A methionine lies midway along an open strand edge, with a helix running beside it, and together the strand and helix frame this site on a 2OG-Fe(II) oxygenase from Microthrix. The binder is a 90-residue miniprotein. Nothing here rests on a measured affinity: structures and outcomes alike are predictions.

Target sequence: MRDVQVLGIDFSAQPEFLDKIIGTLNAVNDLHFRCDLFGVVDDDPPVLVLYRPGQGHYGWHPDAATTSPLRKLTFTLQLSEADSYEGGDLEVQGFGPTKREAGSMTIFPSFFWHRVTPVTAGERLALVGWMHGPSFR

Starting binder sequence: EESDEDWITLGEAEIEADSDDDEEIVVDAGDDDARRRVLAAMGPPELGRLVYFIFILSSASPSEIESYRMRYRKRGGKWTPSLQYRKKKR

Modelled complex:
Amino acid sequence: MRDVQVLGIDFSAQPEFLDKIIGTLNAVNDLHFRCDLFGVVDDDPPVLVLYRPGQGHYGWHPDAATTSPLRKLTFTLQLSEADSYEGGDLEVQGFGPTKREAGSMTIFPSFFWHRVTPVTAGERLALVGWMHGPSFR
Amino acid sequence: EESDEDWITLGEAEIEADSDDDEEIVVDAGDDDARRRVLAAMGPPELGRLVYFIFILSSASPSEIESYRMRYRKRGGKWTPSLQYRKKKR
């Protein structure tokens, strides 16, 4: 079960911020992952995700599934300061916990299983989004 | 001509202290041979599990960046990627 608060992002209000993120993602893809990518798409925009105590968690799952099969790379940007909350660790299966520092970004193939452990104090705010690409061939 | 001093490292600001590296591979954009060396060095099963971490808090604007590269360092048997960029010369 998951309990989180999700808000959309108005890209027209912050174009330079999104350009920085997308430029970085394209560089990481070109150098490391080498997926074929279209980019971020209008009907699956990045979102802000807020995790609070008592409801802030997300169990093990992949982001690329039957309802979202064309998600290729998942990116998460930490927005809360690392010491402002307890728990709420993003874990990627086989890799373990990821970085907590505000401003850090975790990027992984969208079919990787991952979770966010329960937040037990404070609040975890993150920006989550997906780069899309063509079907498997 | 590029030197290591021109490159700015993302995602490793607090650990840029010098340490002895067992192995290092640098992959410039379009350098398929270097990337192939990374794949060979890491071994096939582990590559599908790599999770990249970058810290972009103070990165330059896209218009100020000339190029990116990836630096892979092996420490204690584990490869860690670092995204690096350099600024356009004025």

Initially the binder's third strand extends the target's sheet, with Tyr52, Ile54 and Ile56 making backbone hydrogen bonds to the target's Ile107, Met105 and Gly103. The binder's Tyr68, Met70, Tyr72 and Leu83 cover the target helix from Ala27 to His32. All mutations are in the binder, and each variant is built on and compared with the template, the best design so far.

We begin with I54L and A60I. Ile54 rests against the target's Thr24, while Ala60, in a loop, grazes its Lys20. The variant is far inferior by the score and cannot be placed reliably on the target. Losing a strand-favoring, β-branched residue may matter, but the two mutations cannot be separated.

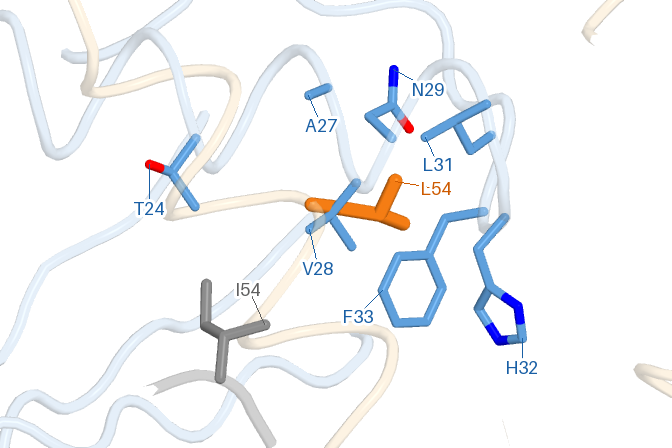
I54L overlaid on the template's pose near target Thr24 and Val28, with the old side chain gray, the new one orange and target residues blue. The close-ups each come from a single predicted structure, whose polar contacts are dashed; the description keeps to bonds found in a majority of the models.

A60L revisits that loop, together with M70E in the fourth strand, where methionine covers the target's Val28 and Leu31. By the score this is also far inferior, again with no dependable binding mode. A carboxylate would probably be costly to bury against those aliphatic side chains, though Leu60 may contribute.

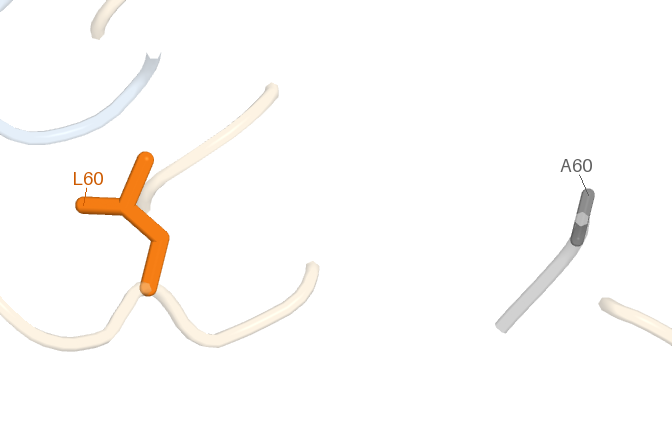
A60L overlaid on the template's pose, with no target residue close enough to draw.

V27F and A29L enlarge residues in and just after the second strand. Both skim the target's Leu31, and Ala29 also its Asp30. The pair is inferior by the score. Both new side chains settle against Leu31, and Leu29 against Asp30, but the binder's Met70 loses target Val28, so the added bulk may displace existing packing.

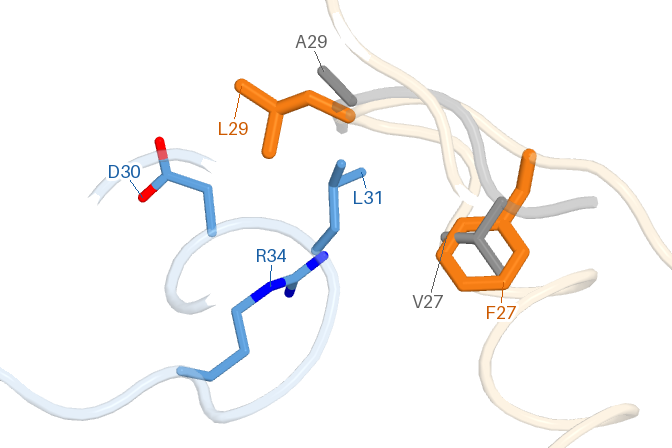
A29L and V27F beside target Asp30, Leu31 and Arg34.

Next come I56R, at the strand position paired with target Gly103, and P81A, in the fifth strand with no lasting target contact. This variant is superior by the score and becomes the template. Arg56 lies against Gly103 and hydrogen-bonds to the backbone of target Ala102, while Ala81 stays out of contact.

The pose also shifts. The binder's Leu50 gains a backbone hydrogen bond to target His32, its Val51 reaches Pro109, and its Tyr52 moves to Val92. The strand appears to have slipped by one residue, turning Phe53 and Phe55 toward the target helix. Either the arginine or the removal of a proline from a strand could be responsible.

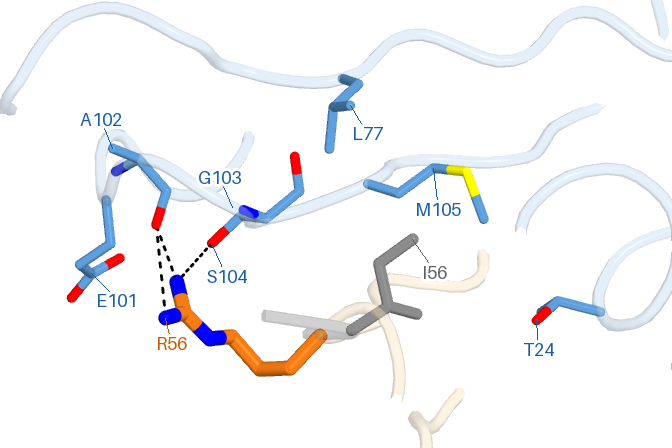
I56R beside target Glu101, Ala102, Gly103 and Ser104.

R35K changes a first-helix arginine that sits against the target's like-charged Arg34, and L50A trims the loop residue bonded to its His32. The result is inferior by the score. Lys35 forms a salt bridge with target Asp30, but Ala50 moves to Phe95, and the binder's Val51 loses Phe33 and Pro109 while Tyr52 loses Val92. Disturbing this loop seems to cost more than the ion pair returns.

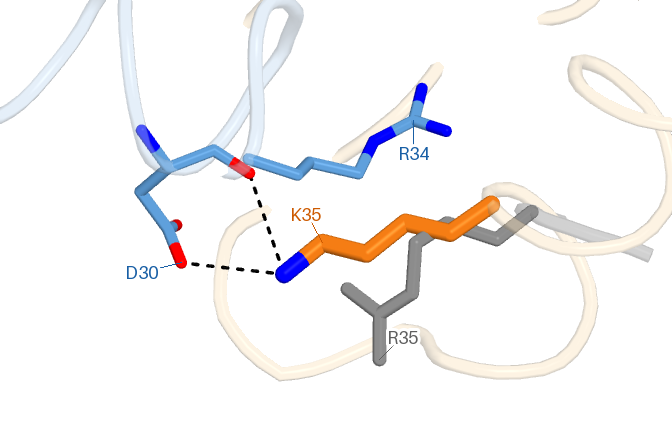
R35K with target Asp30 and Arg34.

L50Y puts a ring at that same position by target His32, and A29S adds a hydroxyl near target Leu31. The score rates this variant inferior. Ser29 hydrogen-bonds to the target's Asp30, and Tyr50 leans on its His32 and Phe33. The binder's Tyr52 returns to its original partners, Val28, Phe33 and Ile107, which suggests a slide back to the starting register.

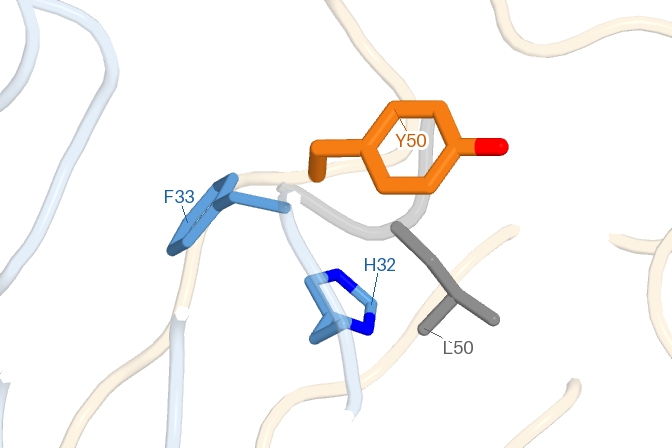
L50Y with target His32 and Phe33.

R56F replaces the arginine bonded to target Ala102, while L83Y enlarges a fifth-strand leucine lying on target Ala27 and Val28. Together they are far inferior by the score. Phe56 only brushes the target's Gly103 and Ser104. Tyr83 adds a contact with Leu31, but the binder's Phe53 loses Val28 and its Leu57 loses Met105. The tyrosine may wedge the surfaces apart, although the lost hydrogen bond could count too.

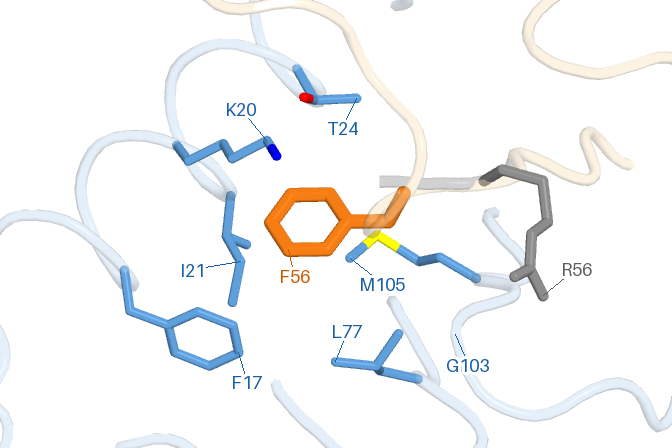
R56F with target residues including Lys20, Thr24, Gly103 and Met105.

D18E lengthens an acidic loop residue that has no regular partner on the target. The score is essentially unchanged, and the template stays. Glu18 finds no partner either, as one might expect of a conservative change outside the interface.

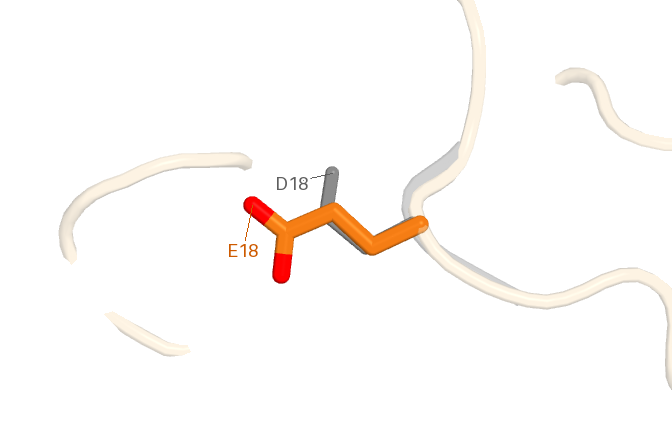
D18E, with no target residue close enough to draw.

L50V and L57Y flank the third strand. Leu50 bonds to target His32, and Leu57 nestles among the target's Ile21, Leu77 and Met105. This variant is far inferior by the score. Tyr57 leaves that pocket for Phe17 and Lys20, and Val50 moves to Val92 and Phe95. The pocket may be too small for tyrosine, but both ends of the strand have changed at once.

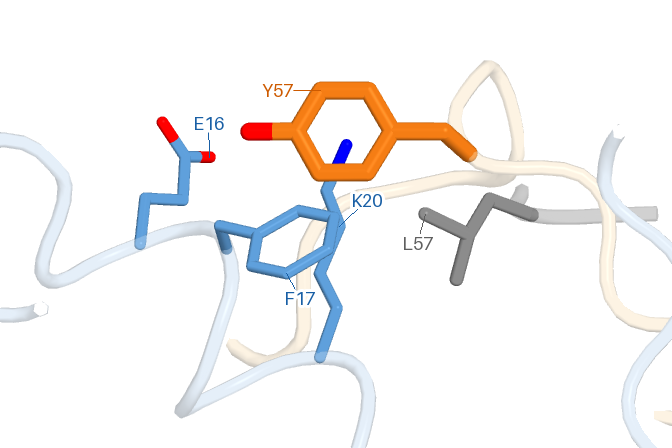
L57Y near target Glu16, Phe17 and Lys20, with the old binder overlaid on the new pose.

V27M extends the residue skimming target Leu31, and V51L enlarges a loop valine enclosed by the target's Phe33, Phe95, Pro109 and Phe112. By the score, the combination is far inferior. Met27 does engage Leu31, but Leu51 keeps only Phe112, and the binder's Tyr52 and Phe53 lose contacts. Leucine probably fits this aromatic pocket poorly and unsettles its neighbors.

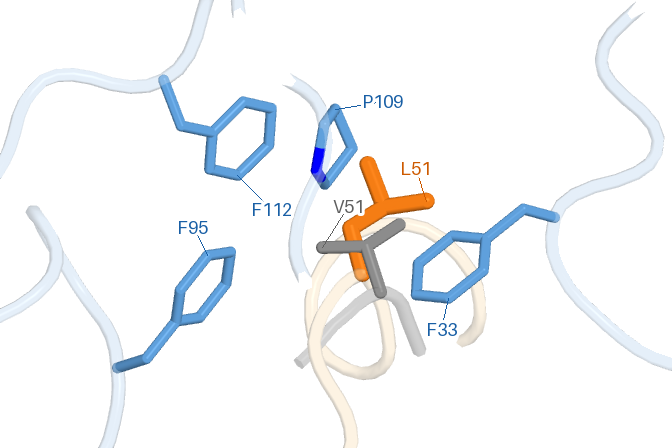
V51L among target Phe33, Phe95, Pro109 and Phe112.

R49H alters a second-helix residue at the edge of target Phe95, and L83R replaces the leucine on target Ala27 and Val28. The variant proves far inferior by the score, and its docking is uncertain. A charge on the helix's nonpolar face is the likelier cause, though it is not tested alone.

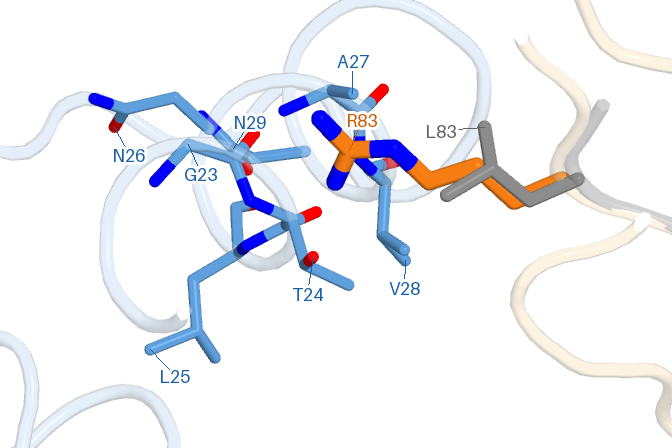
L83R overlaid on the template's pose near target Thr24, Ala27 and Val28.

R35E reverses the charge beside target Arg34, while R56V removes the side chain reaching target Ala102. The score comes out about level, and neither is kept. Glu35 hardly meets Arg34, and Val56 only grazes Gly103 and Ser104. Unless the two effects cancel, the Arg56 hydrogen bond looks dispensable.

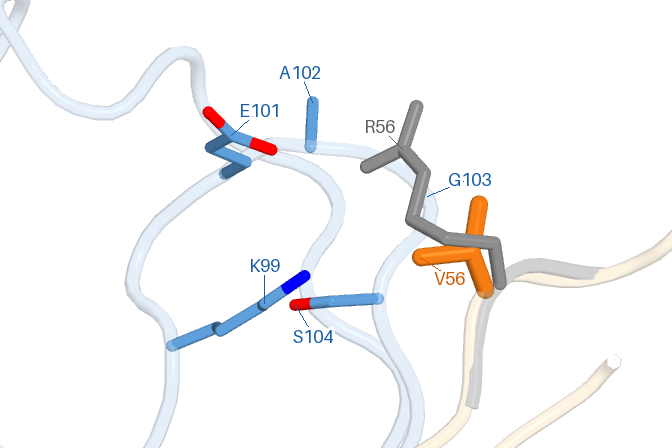
R56V near target Ala102, Gly103 and Ser104.

V51A shrinks the valine in the aromatic pocket. With it comes Y52M, replacing a tyrosine that lies across the target's Val92, Phe95, Thr98, Thr106 and Phe108 and hydrogen-bonds to the Thr98 backbone. The pair is superior by the score, and both enter the template. Ala51 retains Pro109 and Phe112, Met52 covers the tyrosine's patch without the hydrogen bond, and the binder's Ile54 gains Thr98. A smaller residue beside a flexible one may let the strand seat more closely.

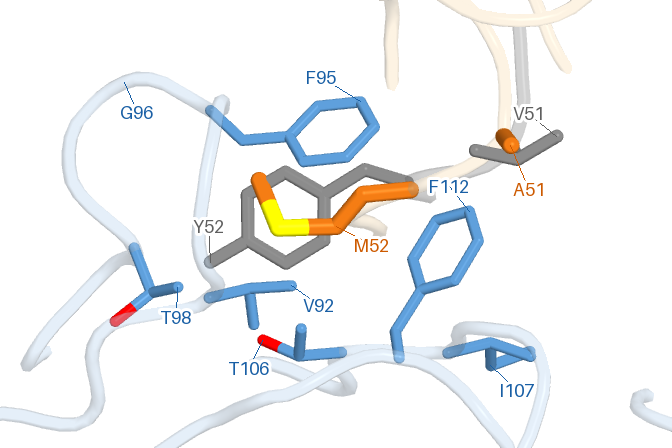
Y52M and V51A with target Val92, Phe95, Thr98, Thr106 and Phe112.

R35N neutralizes the charge near target Arg34. Its companion, F55L, changes a strand residue that now pairs with the target's Met105 and sets its ring among Thr24, Val28, Met105 and Ile107. The outcome is far inferior by the score, with no trustworthy pose. Since position 35 accepted glutamate in another pairing, I suspect that leucine underfills the groove between the target's helix and strand.

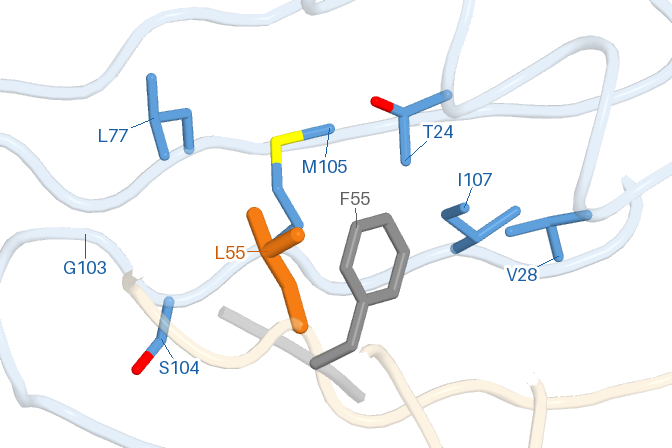
F55L overlaid on the template's pose among target Thr24, Val28, Met105 and Ile107.

L10Q changes a first-strand leucine that makes no consistent contact with the target. It is superior by the score and is carried forward. Gln10 rests on target Thr24 and hydrogen-bonds to it. This gain belongs to a single mutation, plausibly because an amide offers the threonine a polar partner that leucine cannot.

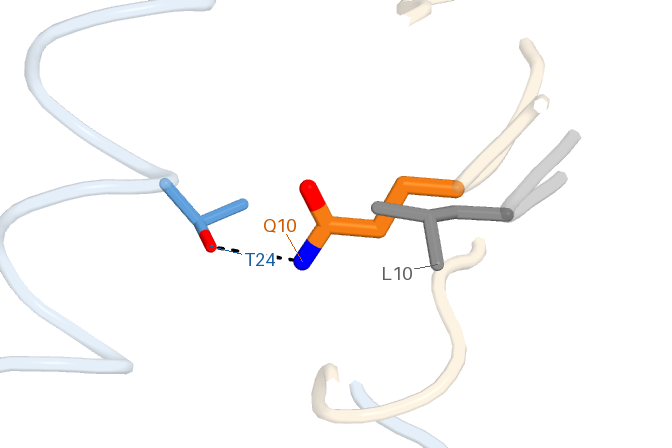
L10Q beside target Thr24.

L47K changes a second-helix leucine in glancing contact with target His32, and R56E reverses the charge of the arginine at target Ala102. The score marks this variant as far inferior. Lys47 makes no stable contact, Glu56 scarcely reaches Gly103 and Ser104, and the binder's Leu83 loses Ala27. Valine seemed acceptable at position 56, so repulsion from the target's nearby Glu101, or the lysine itself, is a likelier cause than the missing hydrogen bond.

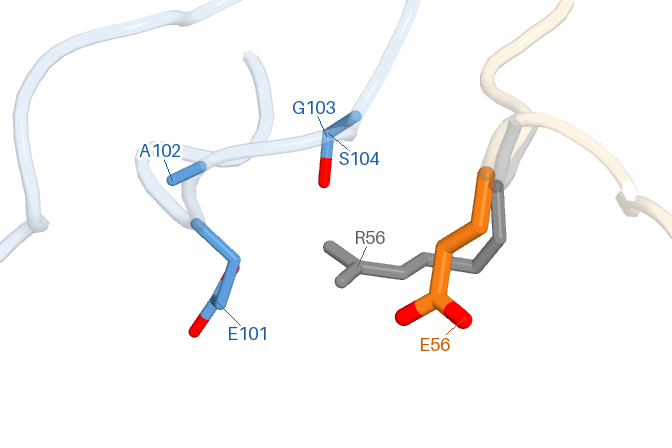
R56E near target Glu101, Ala102, Gly103 and Ser104.

I54L now comes alone, with Ile54 facing the target's Thr98 and Lys99 in the shifted pose. It is far inferior by the score. Leu54 keeps Lys99 and trades Thr98 for Thr106, too modest a change to explain the loss. Both variants carrying this leucine fare badly, which would fit a need for β-branching to hold the strand extended.

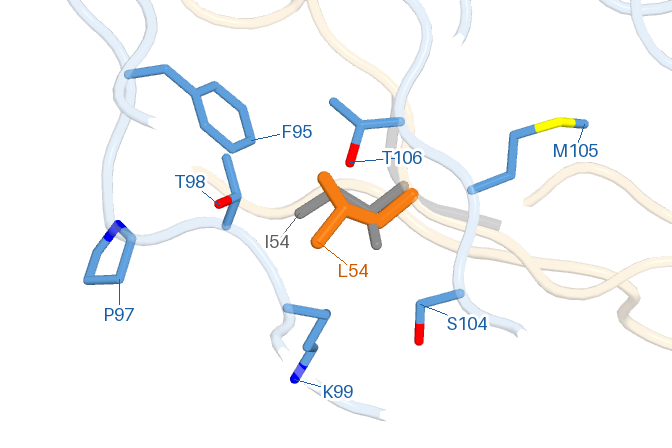
I54L with target Thr98, Lys99 and Thr106.

Q10M swaps the amide bonded to target Thr24 for a thioether of similar length. The two designs are roughly equal by the score, so Gln10 stays. Met10 still touches Thr24 without the hydrogen bond, while the binder's Leu83 loses Val28. Glutamine's advantage over leucine may therefore owe more to its long, unbranched reach than to its polarity.

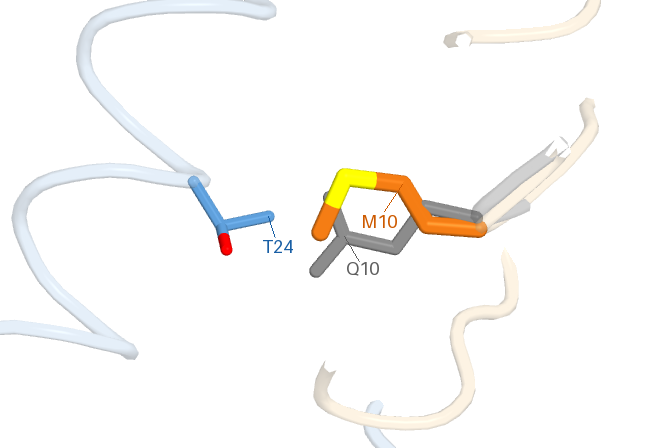
Q10M beside target Thr24.

F53T and F55D replace both rings of the third strand. Phe53 lies against the target's Val28, His32 and Phe33 and pairs with its Ile107, while Phe55 fills the groove by Met105. The variant is inferior by the score. Both new residues turn to target Lys99, Asp55 forming a salt bridge, and their backbone pairing is lost, as is Ala51's hold on Pro109 and Phe112. The polar side chains apparently abandon the hydrophobic groove. The contacts do not explain why this costs less than the variant with F55L.

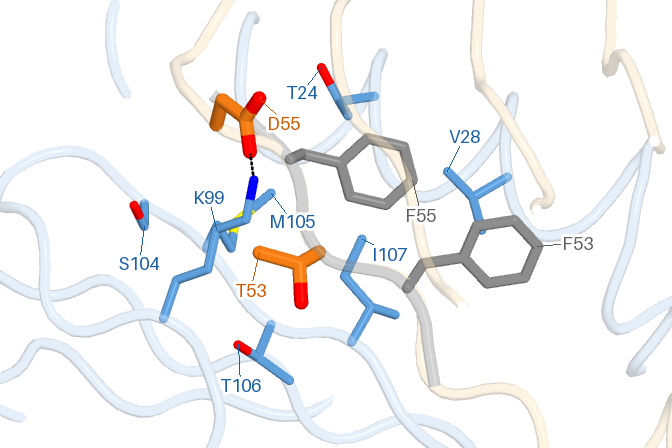
F55D and F53T with target Val28, Lys99, Met105 and Ile107.

The best design overall carries L10Q, V51A, Y52M, I56R and P81A. It is far superior to the start by the score, and its interface is predicted with confidence.

Final binder sequence: EESDEDWITQGEAEIEADSDDDEEIVVDAGDDDARRRVLAAMGPPELGRLAMFIFRLSSASPSEIESYRMRYRKRGGKWTASLQYRKKKR

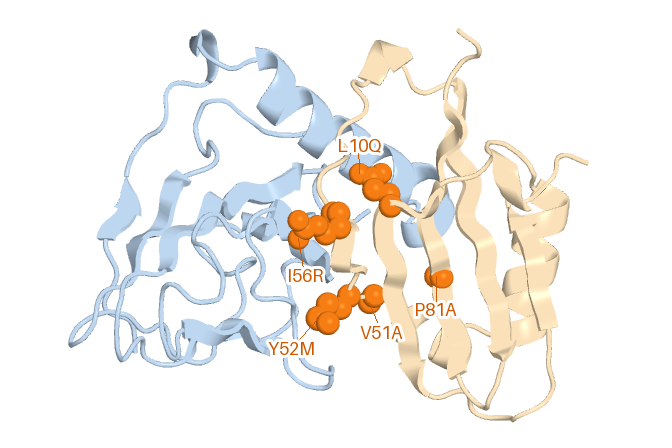
The final complex, with the target pale blue, the binder pale orange and the side chains that differ from the start as orange spheres.

For this target, the predictions favor a binder strand whose residues 53, 55 and 57 pair with the backbone of the target's Ile107, Met105 and Gly103. In that register, the binder's Phe53 and Phe55 fill the groove beside the target helix, Leu57 sits by target Ile21 and Leu77, and a β-branched Ile54 faces the other way. Just before the strand, they favor leucine at 50 and a small residue at 51 combined with a flexible nonpolar one at 52. Nonpolar Met70 and Leu83 cover the target helix, and a long, unbranched side chain at 10 reaches its Thr24. Position 56 appears to accept arginine or valine, with alanine in place of proline at 81.

The predictions disfavor leucine at 54. On the less direct evidence of paired mutations, they also disfavor extra bulk at 51, 57 or 83, charge at 70 or 83, phenylalanine or glutamate at 56, and loss of the rings at 53 and 55. They do not reward new salt bridges or peripheral packing when the central strand and its adjoining loops lose their fit.